# Fitting a minibinder around a tryptophan on NrdH-redoxin

A tryptophan on a surface loop was the landmark of this binding site, its broad ring set among charged neighbours. It belonged to the target, NrdH-redoxin, a small redox protein from the Terrabacteria group.

Target sequence: MDSSIIHIYGENWCGDCRRAKALLEARDVPFRWHDTSKDSEARDFVSRARPGDERIPLVVFPDGSILVEPTNAELLAKLGPTA

Starting minibinder, 76 residues: LRRYRRASRRLKRLERQGRLSQRRLDNLRAFEDHLRENGIDPDGIDDSDAGLSPNLLRAIRIFRRKEIRMIREVLA

Modelled complex:
């Protein structure tokens, strides 16, 4: 795992996941998308990081902090004042 | 699967009543497309788990949870 960028775990059908990706793309923030419908290692990671919690998207930041099902406001607050 | 069918019917009823936002409609349609990509007819889902992979059952649970929390008027 490249811990220098943001990692988003979720599923392509999920509107919250698409919204989070679109926000990061619009702000030119690098991230890695992990499709838990196809990637068993990604599913395992989410299971271990948040046992018993199936909420998506799961957003992992370089400092190790995690946001679960974040709103755009929560994402922007975590990103800080950037372009 | 009974909970998915119930949630799907509630969402479609809200659509007919004009009470479902475009965002929620898009979410429902995207999930139905996901089911179809996995060989599952969204309108033909019954109570049986037969033929459903563990990953697809997981996806159904997640979708149902997100959409049930959003269907307040149907629960009244």

The binder met the target with its second and third helices. Both touched that tryptophan, W13, and helix 3 also formed salt bridges with the target's E11, D16, E54 and E69. A script chose the mutations, and each mutant was compared with its parent, the best design up to that point. All structures and binding effects here were predictions rather than measurements, and they may be mistaken.

## Helix 2 beside the tryptophan

The first mutation, H34F, replaced a helix 2 histidine that rested against the target's W13. The modelled interaction got stronger, and the mutant became the parent. F34 also lay against W13, and its nonpolar ring probably suited the indole better than the polar histidine had. Shifts elsewhere may have contributed too: binder N27 settled against the target's G15 and hydrogen-bonded to D16, while binder A30 eased away from W13 and binder N55 let go of the target's R43.

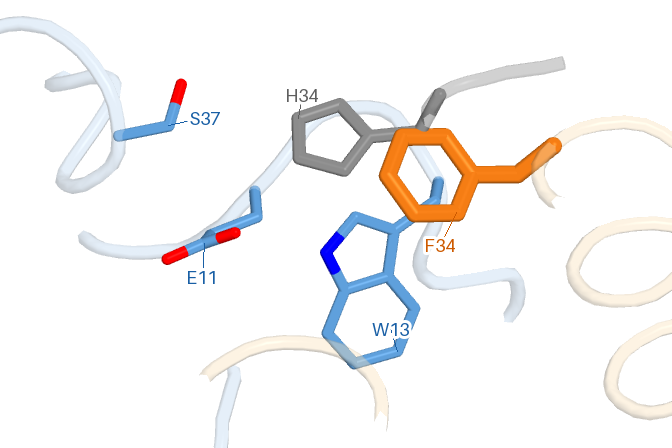
H34F, with the old side chain in gray, the new one in orange, and target residues E11, W13 and S37 in blue. Throughout, dashed lines are the polar contacts of just the one model drawn; the text follows the consensus of the predictions, so the two can differ.

One turn back along the helix, A30F enlarged an alanine that only grazed the target's W13, G15 and R18. The predicted effect was positive, and the mutation was kept. F30 leaned on G15 and R18. Glycine has no side chain, so the ring may have covered surface that alanine left open.

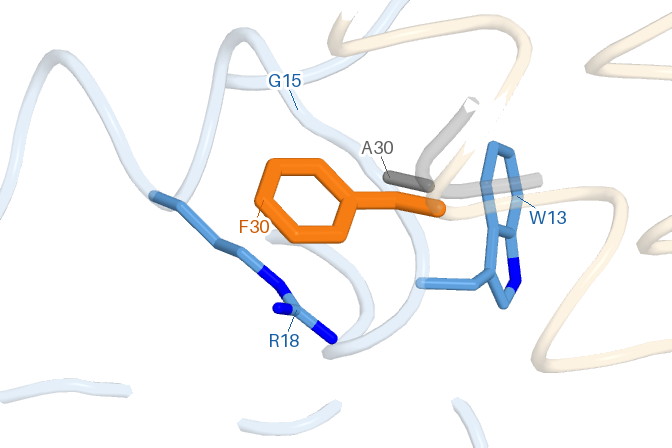
A30F beside the target's W13, G15 and R18.

## The polar rim and its surroundings

On helix 3, R65N swapped out an arginine that formed a salt bridge with the target's E54. The modelled interaction stayed about the same, so the parent was retained. N65 found no lasting partner on the target, which suggested the bridge was dispensable. Exposed charge pairs often gain little over being solvated by water.

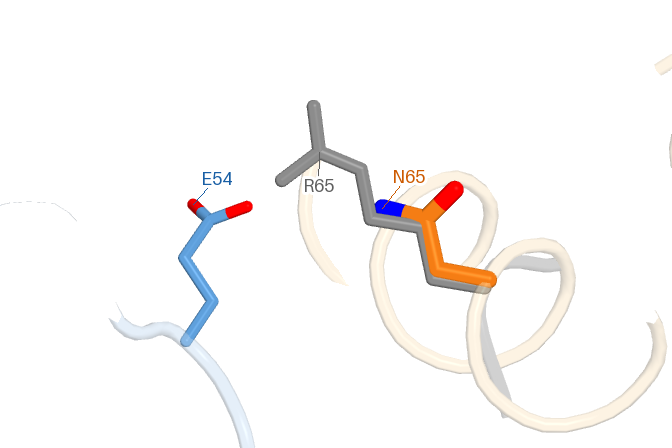
R65N and the target's E54.

Q22E put a negative charge on helix 2, in place of a glutamine with no stable target contact. By the model, this mutant was less likely to bind, and it was dropped. E22 did not engage the target either, so the contacts offered no explanation. Longer-range repulsion from the site's acidic residues was one possibility.

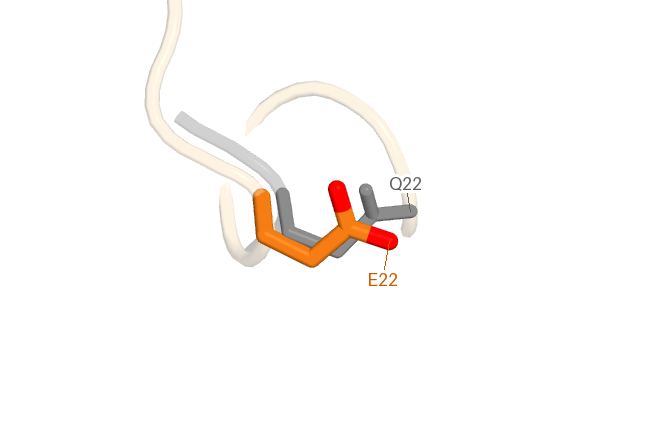
Q22E, with no target residue close enough to draw.

Nearby, R24M exchanged an arginine that also stood clear of the target for an uncharged methionine. The modelled interaction strengthened, and M24 was carried forward. The methionine made no persistent contact itself, although binder K66 gained a hydrogen bond to the backbone of the target's I56. Any benefit was presumably indirect, perhaps through how the helices sat.

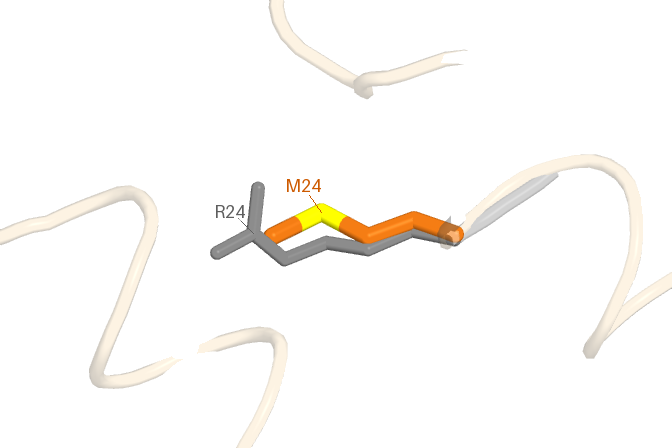
R24M, with no target residue within drawing range.

## Contacts around the target's G15 and D16

F30A restored the original alanine, removing the ring that lay on the target's G15 and R18. The predicted effect was roughly neutral, and the parent kept F30. Alanine again just brushed the target. Binder R23 lost its packing on the target's R19, and binder I62 and K66 lost their contacts with the target's I56. The ring's earlier advantage may have depended on the surrounding sequence, which now included M24.

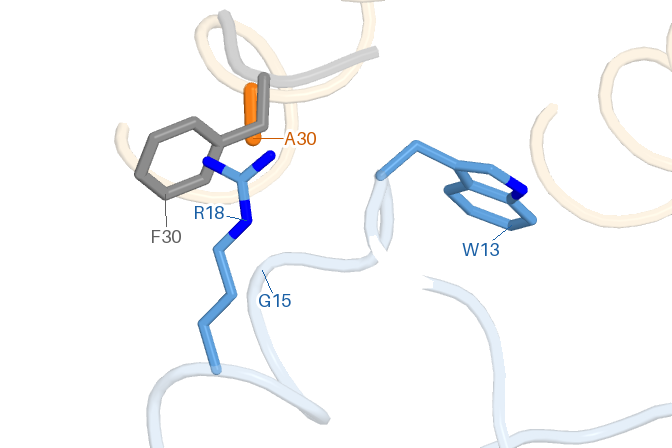
F30A near the target's W13, G15 and R18.

R65N was then tried in this newer parent, where the arginine still paired with the target's E54. The mutant was about as likely to bind, by the model, and R65 stayed. Once more the asparagine held no contact, supporting the idea that this salt bridge added little.

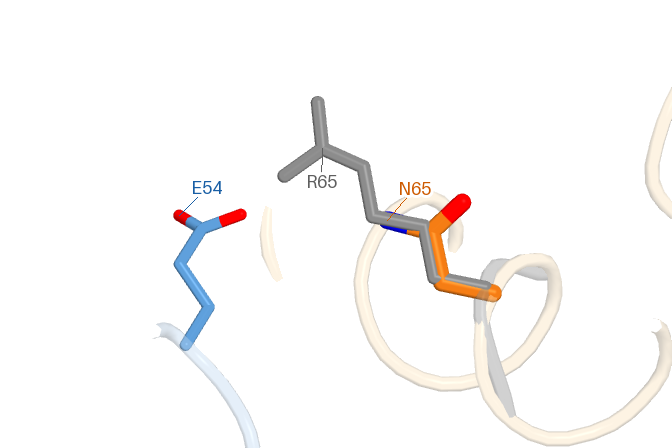
R65N shown with the target's E54.

N27Y replaced an asparagine that nestled against the target's G15 and hydrogen-bonded to the backbone of G15 and D16, as well as to the D16 side chain. The modelled interaction got much weaker, and the mutation was rejected. Y27 touched the target's W13, C14 and G15 and still bonded to D16, but the backbone hydrogen bonds were gone. Binder R23 also lost its salt bridge to D16, while binder R69 gained one. The added contacts apparently could not replace a small amide's fit against the backbone.

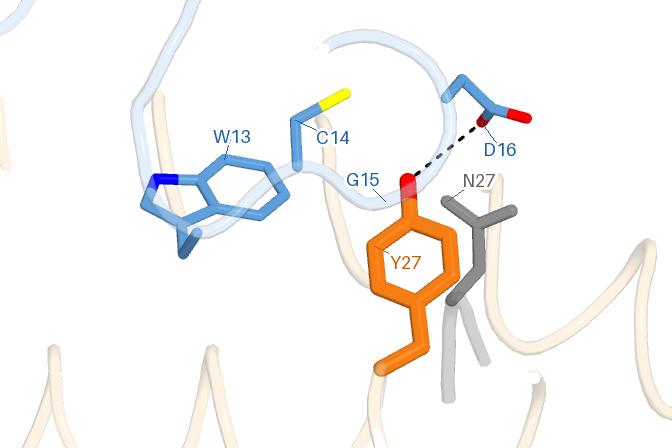
N27Y among the target's W13, C14, G15 and D16.

## Polar side chains along helix 3

K66R kept the positive charge of a lysine that bridged to the target's D16 and E69 and hydrogen-bonded to its I56 backbone. The predicted effect was negative, so lysine remained. R66 preserved those interactions and added packing against D16, but binder I62 slipped off the target's I56. The bulkier guanidinium group may have fitted less well, though the same I62 contact had vanished in F30A without a clear penalty.

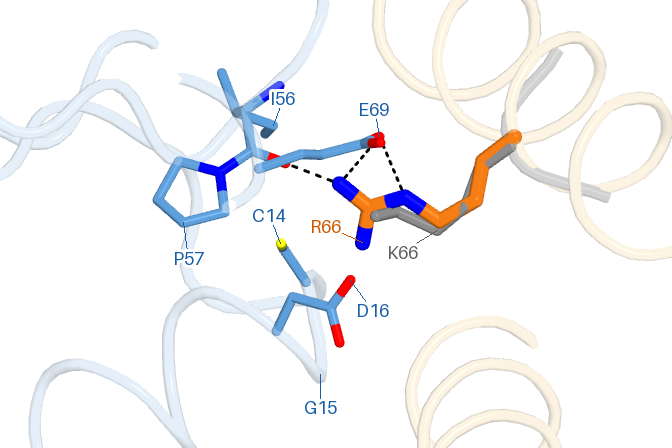
K66R with nearby target residues, including D16, I56 and E69.

N55S shortened an asparagine that hydrogen-bonded to the backbone of the target's S37. Little changed in the strength of the modelled interaction, and the parent stood. S55 only skimmed S37, so this backbone bond seemed much less important than those made by binder N27.

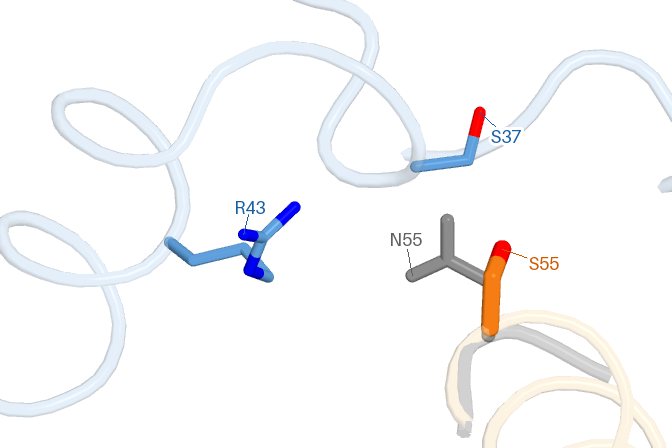
N55S near the target's S37 and R43.

Farther along the helix, R69V removed an arginine that lay against the target's R55 and paired with its E69. The model made this mutant less likely to bind, and it was set aside. V69 had no steady hold on the target, and binder R65 lost its bridge to E54. Since that bridge had seemed expendable, the loss of R69's own reach and charge was the likelier cause.

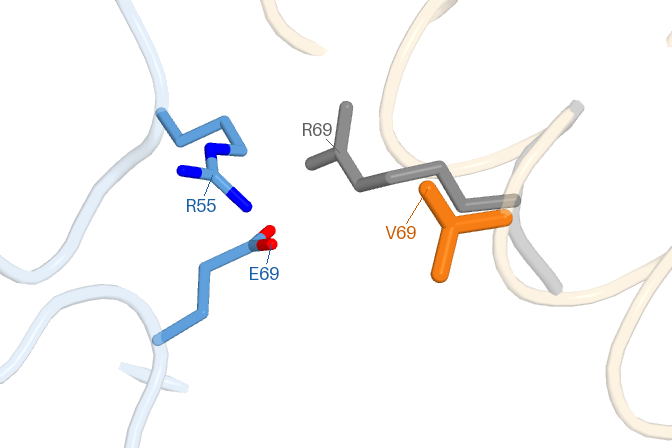
R69V beside the target's R55 and E69.

## The nonpolar cluster at W13

F31N put a small polar amide in place of a helix 2 ring that pressed against the target's W13. The predicted effect was strongly negative, and F31 was retained. N31 made no lasting target contact, and binder N27, N55 and I62 each lost an interaction. The phenylalanine probably both covered the tryptophan and helped seat the wider interface.

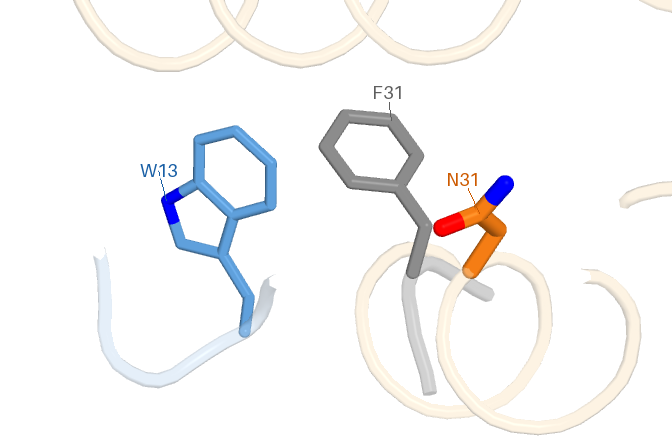
F31N and the target's W13.

F34V exchanged another ring touching W13 for a smaller, branched hydrocarbon. By the model, binding became far less likely, so F34 stayed. Valine still reached W13, though binder I62 lost contact with the target's I56. With phenylalanine ahead of both histidine and valine, this position appeared to need size as well as nonpolar character. Valine's poorer fit to helical backbones may have added to the cost.

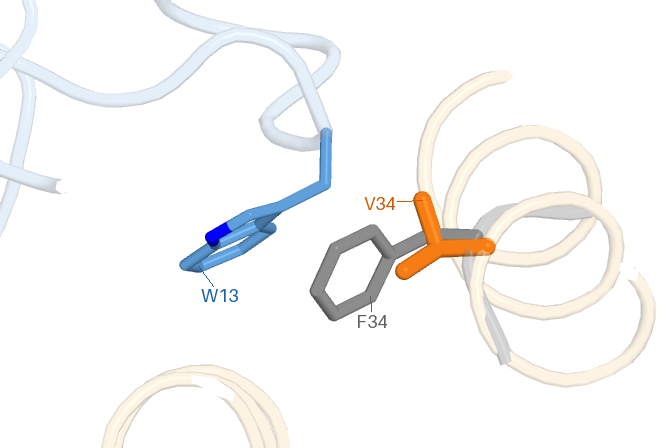
F34V next to the target's W13.

On helix 3, I62F introduced a ring where isoleucine fitted against the target's W13, E54 and I56. The modelled interaction weakened sharply, and the mutant was discarded. F62 touched W13 and E54 but not I56, and binder K66 lost its bond to the I56 backbone. Shape likely mattered here, with a flat ring unable to sit where the compact, branched side chain had.

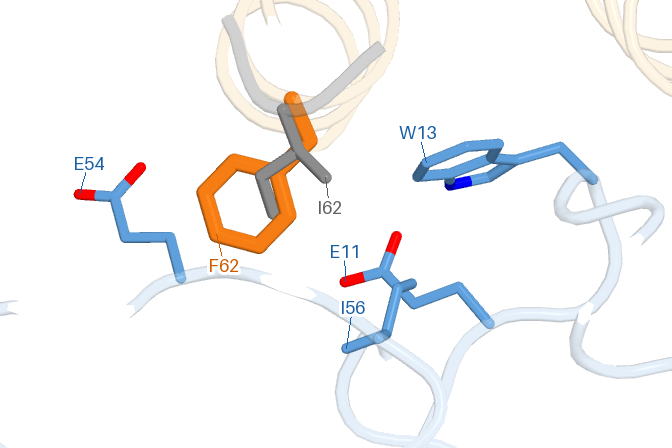
I62F amid the target's E11, W13, E54 and I56.

## Polar positions on both helices

N27R placed a long, positive side chain at the asparagine that bonded to the target's G15 and D16. The predicted effect was large and negative, leaving N27 in place. Arginine formed a salt bridge with D16 but gave up the backbone hydrogen bonds and the packing on G15. As with tyrosine, a larger residue seemed unable to reproduce asparagine's close fit, even with a complementary charge.

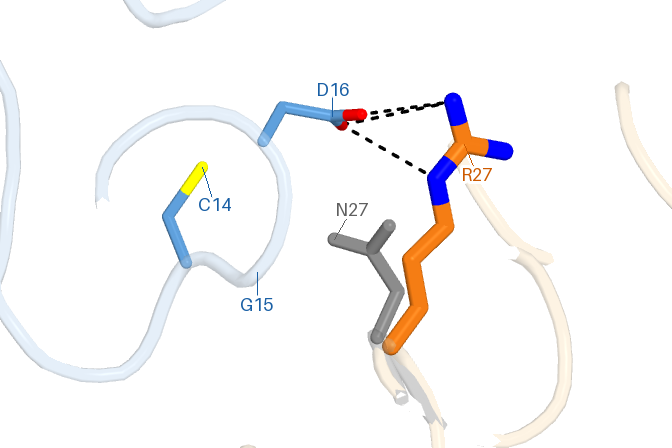
N27R beside the target's C14, G15 and D16.

E67M replaced a helix 3 glutamate that had no regular partner on the target. This mutant was more likely to bind, by the model, and became the parent. M67 also stayed out of contact, and binder K66 lost its hydrogen bond to the target's I56 backbone, so the contacts did not account for the gain. Removing a negative charge near an acidic site may have helped, mirroring Q22E.

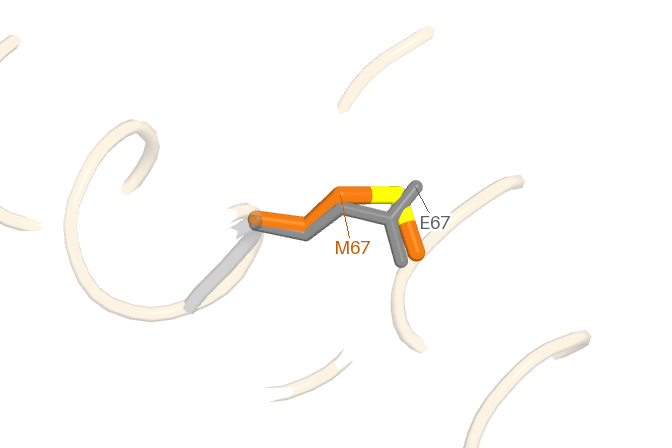
E67M, with no target residue near enough to show.

## The whole interface

The best design carried H34F, A30F, R24M and E67M. Its modelled interaction was far stronger than that of the starting design, and its interface was predicted with confidence.

Final sequence: LRRYRRASRRLKRLERQGRLSQRMLDNLRFFEDFLRENGIDPDGIDDSDAGLSPNLLRAIRIFRRKMIRMIREVLA

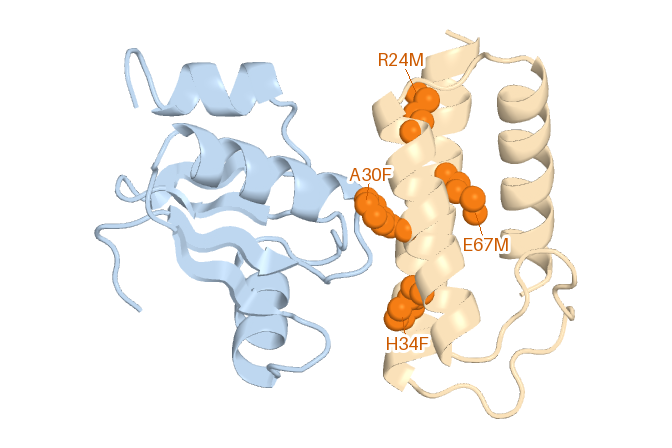
The final complex, with the target in pale blue, the binder in pale orange, and side chains that differ from the start as orange spheres.

Above all, the predictions favored a fitted nonpolar cradle for the target's W13: phenylalanines at binder positions 31 and 34 and a compact isoleucine at 62, with the untested A59 and F63 alongside. They also strongly favored asparagine at 27, hydrogen-bonded to the target's backbone at G15 and D16. Facing the target's acidic D16 and E69, they preferred lysine at 66 and arginine at 69.

Positions 55 and 65 tolerated the smaller polar residues tried, and a ring at 30 helped in only one background. Methionines at 24 and 67 were favored without steady target contact. The changes to avoid, by the model, were shrinking the rings at 31 or 34, enlarging 27, 62 or 66, removing the long positive side chain at 69, and placing glutamate at 22 or 67.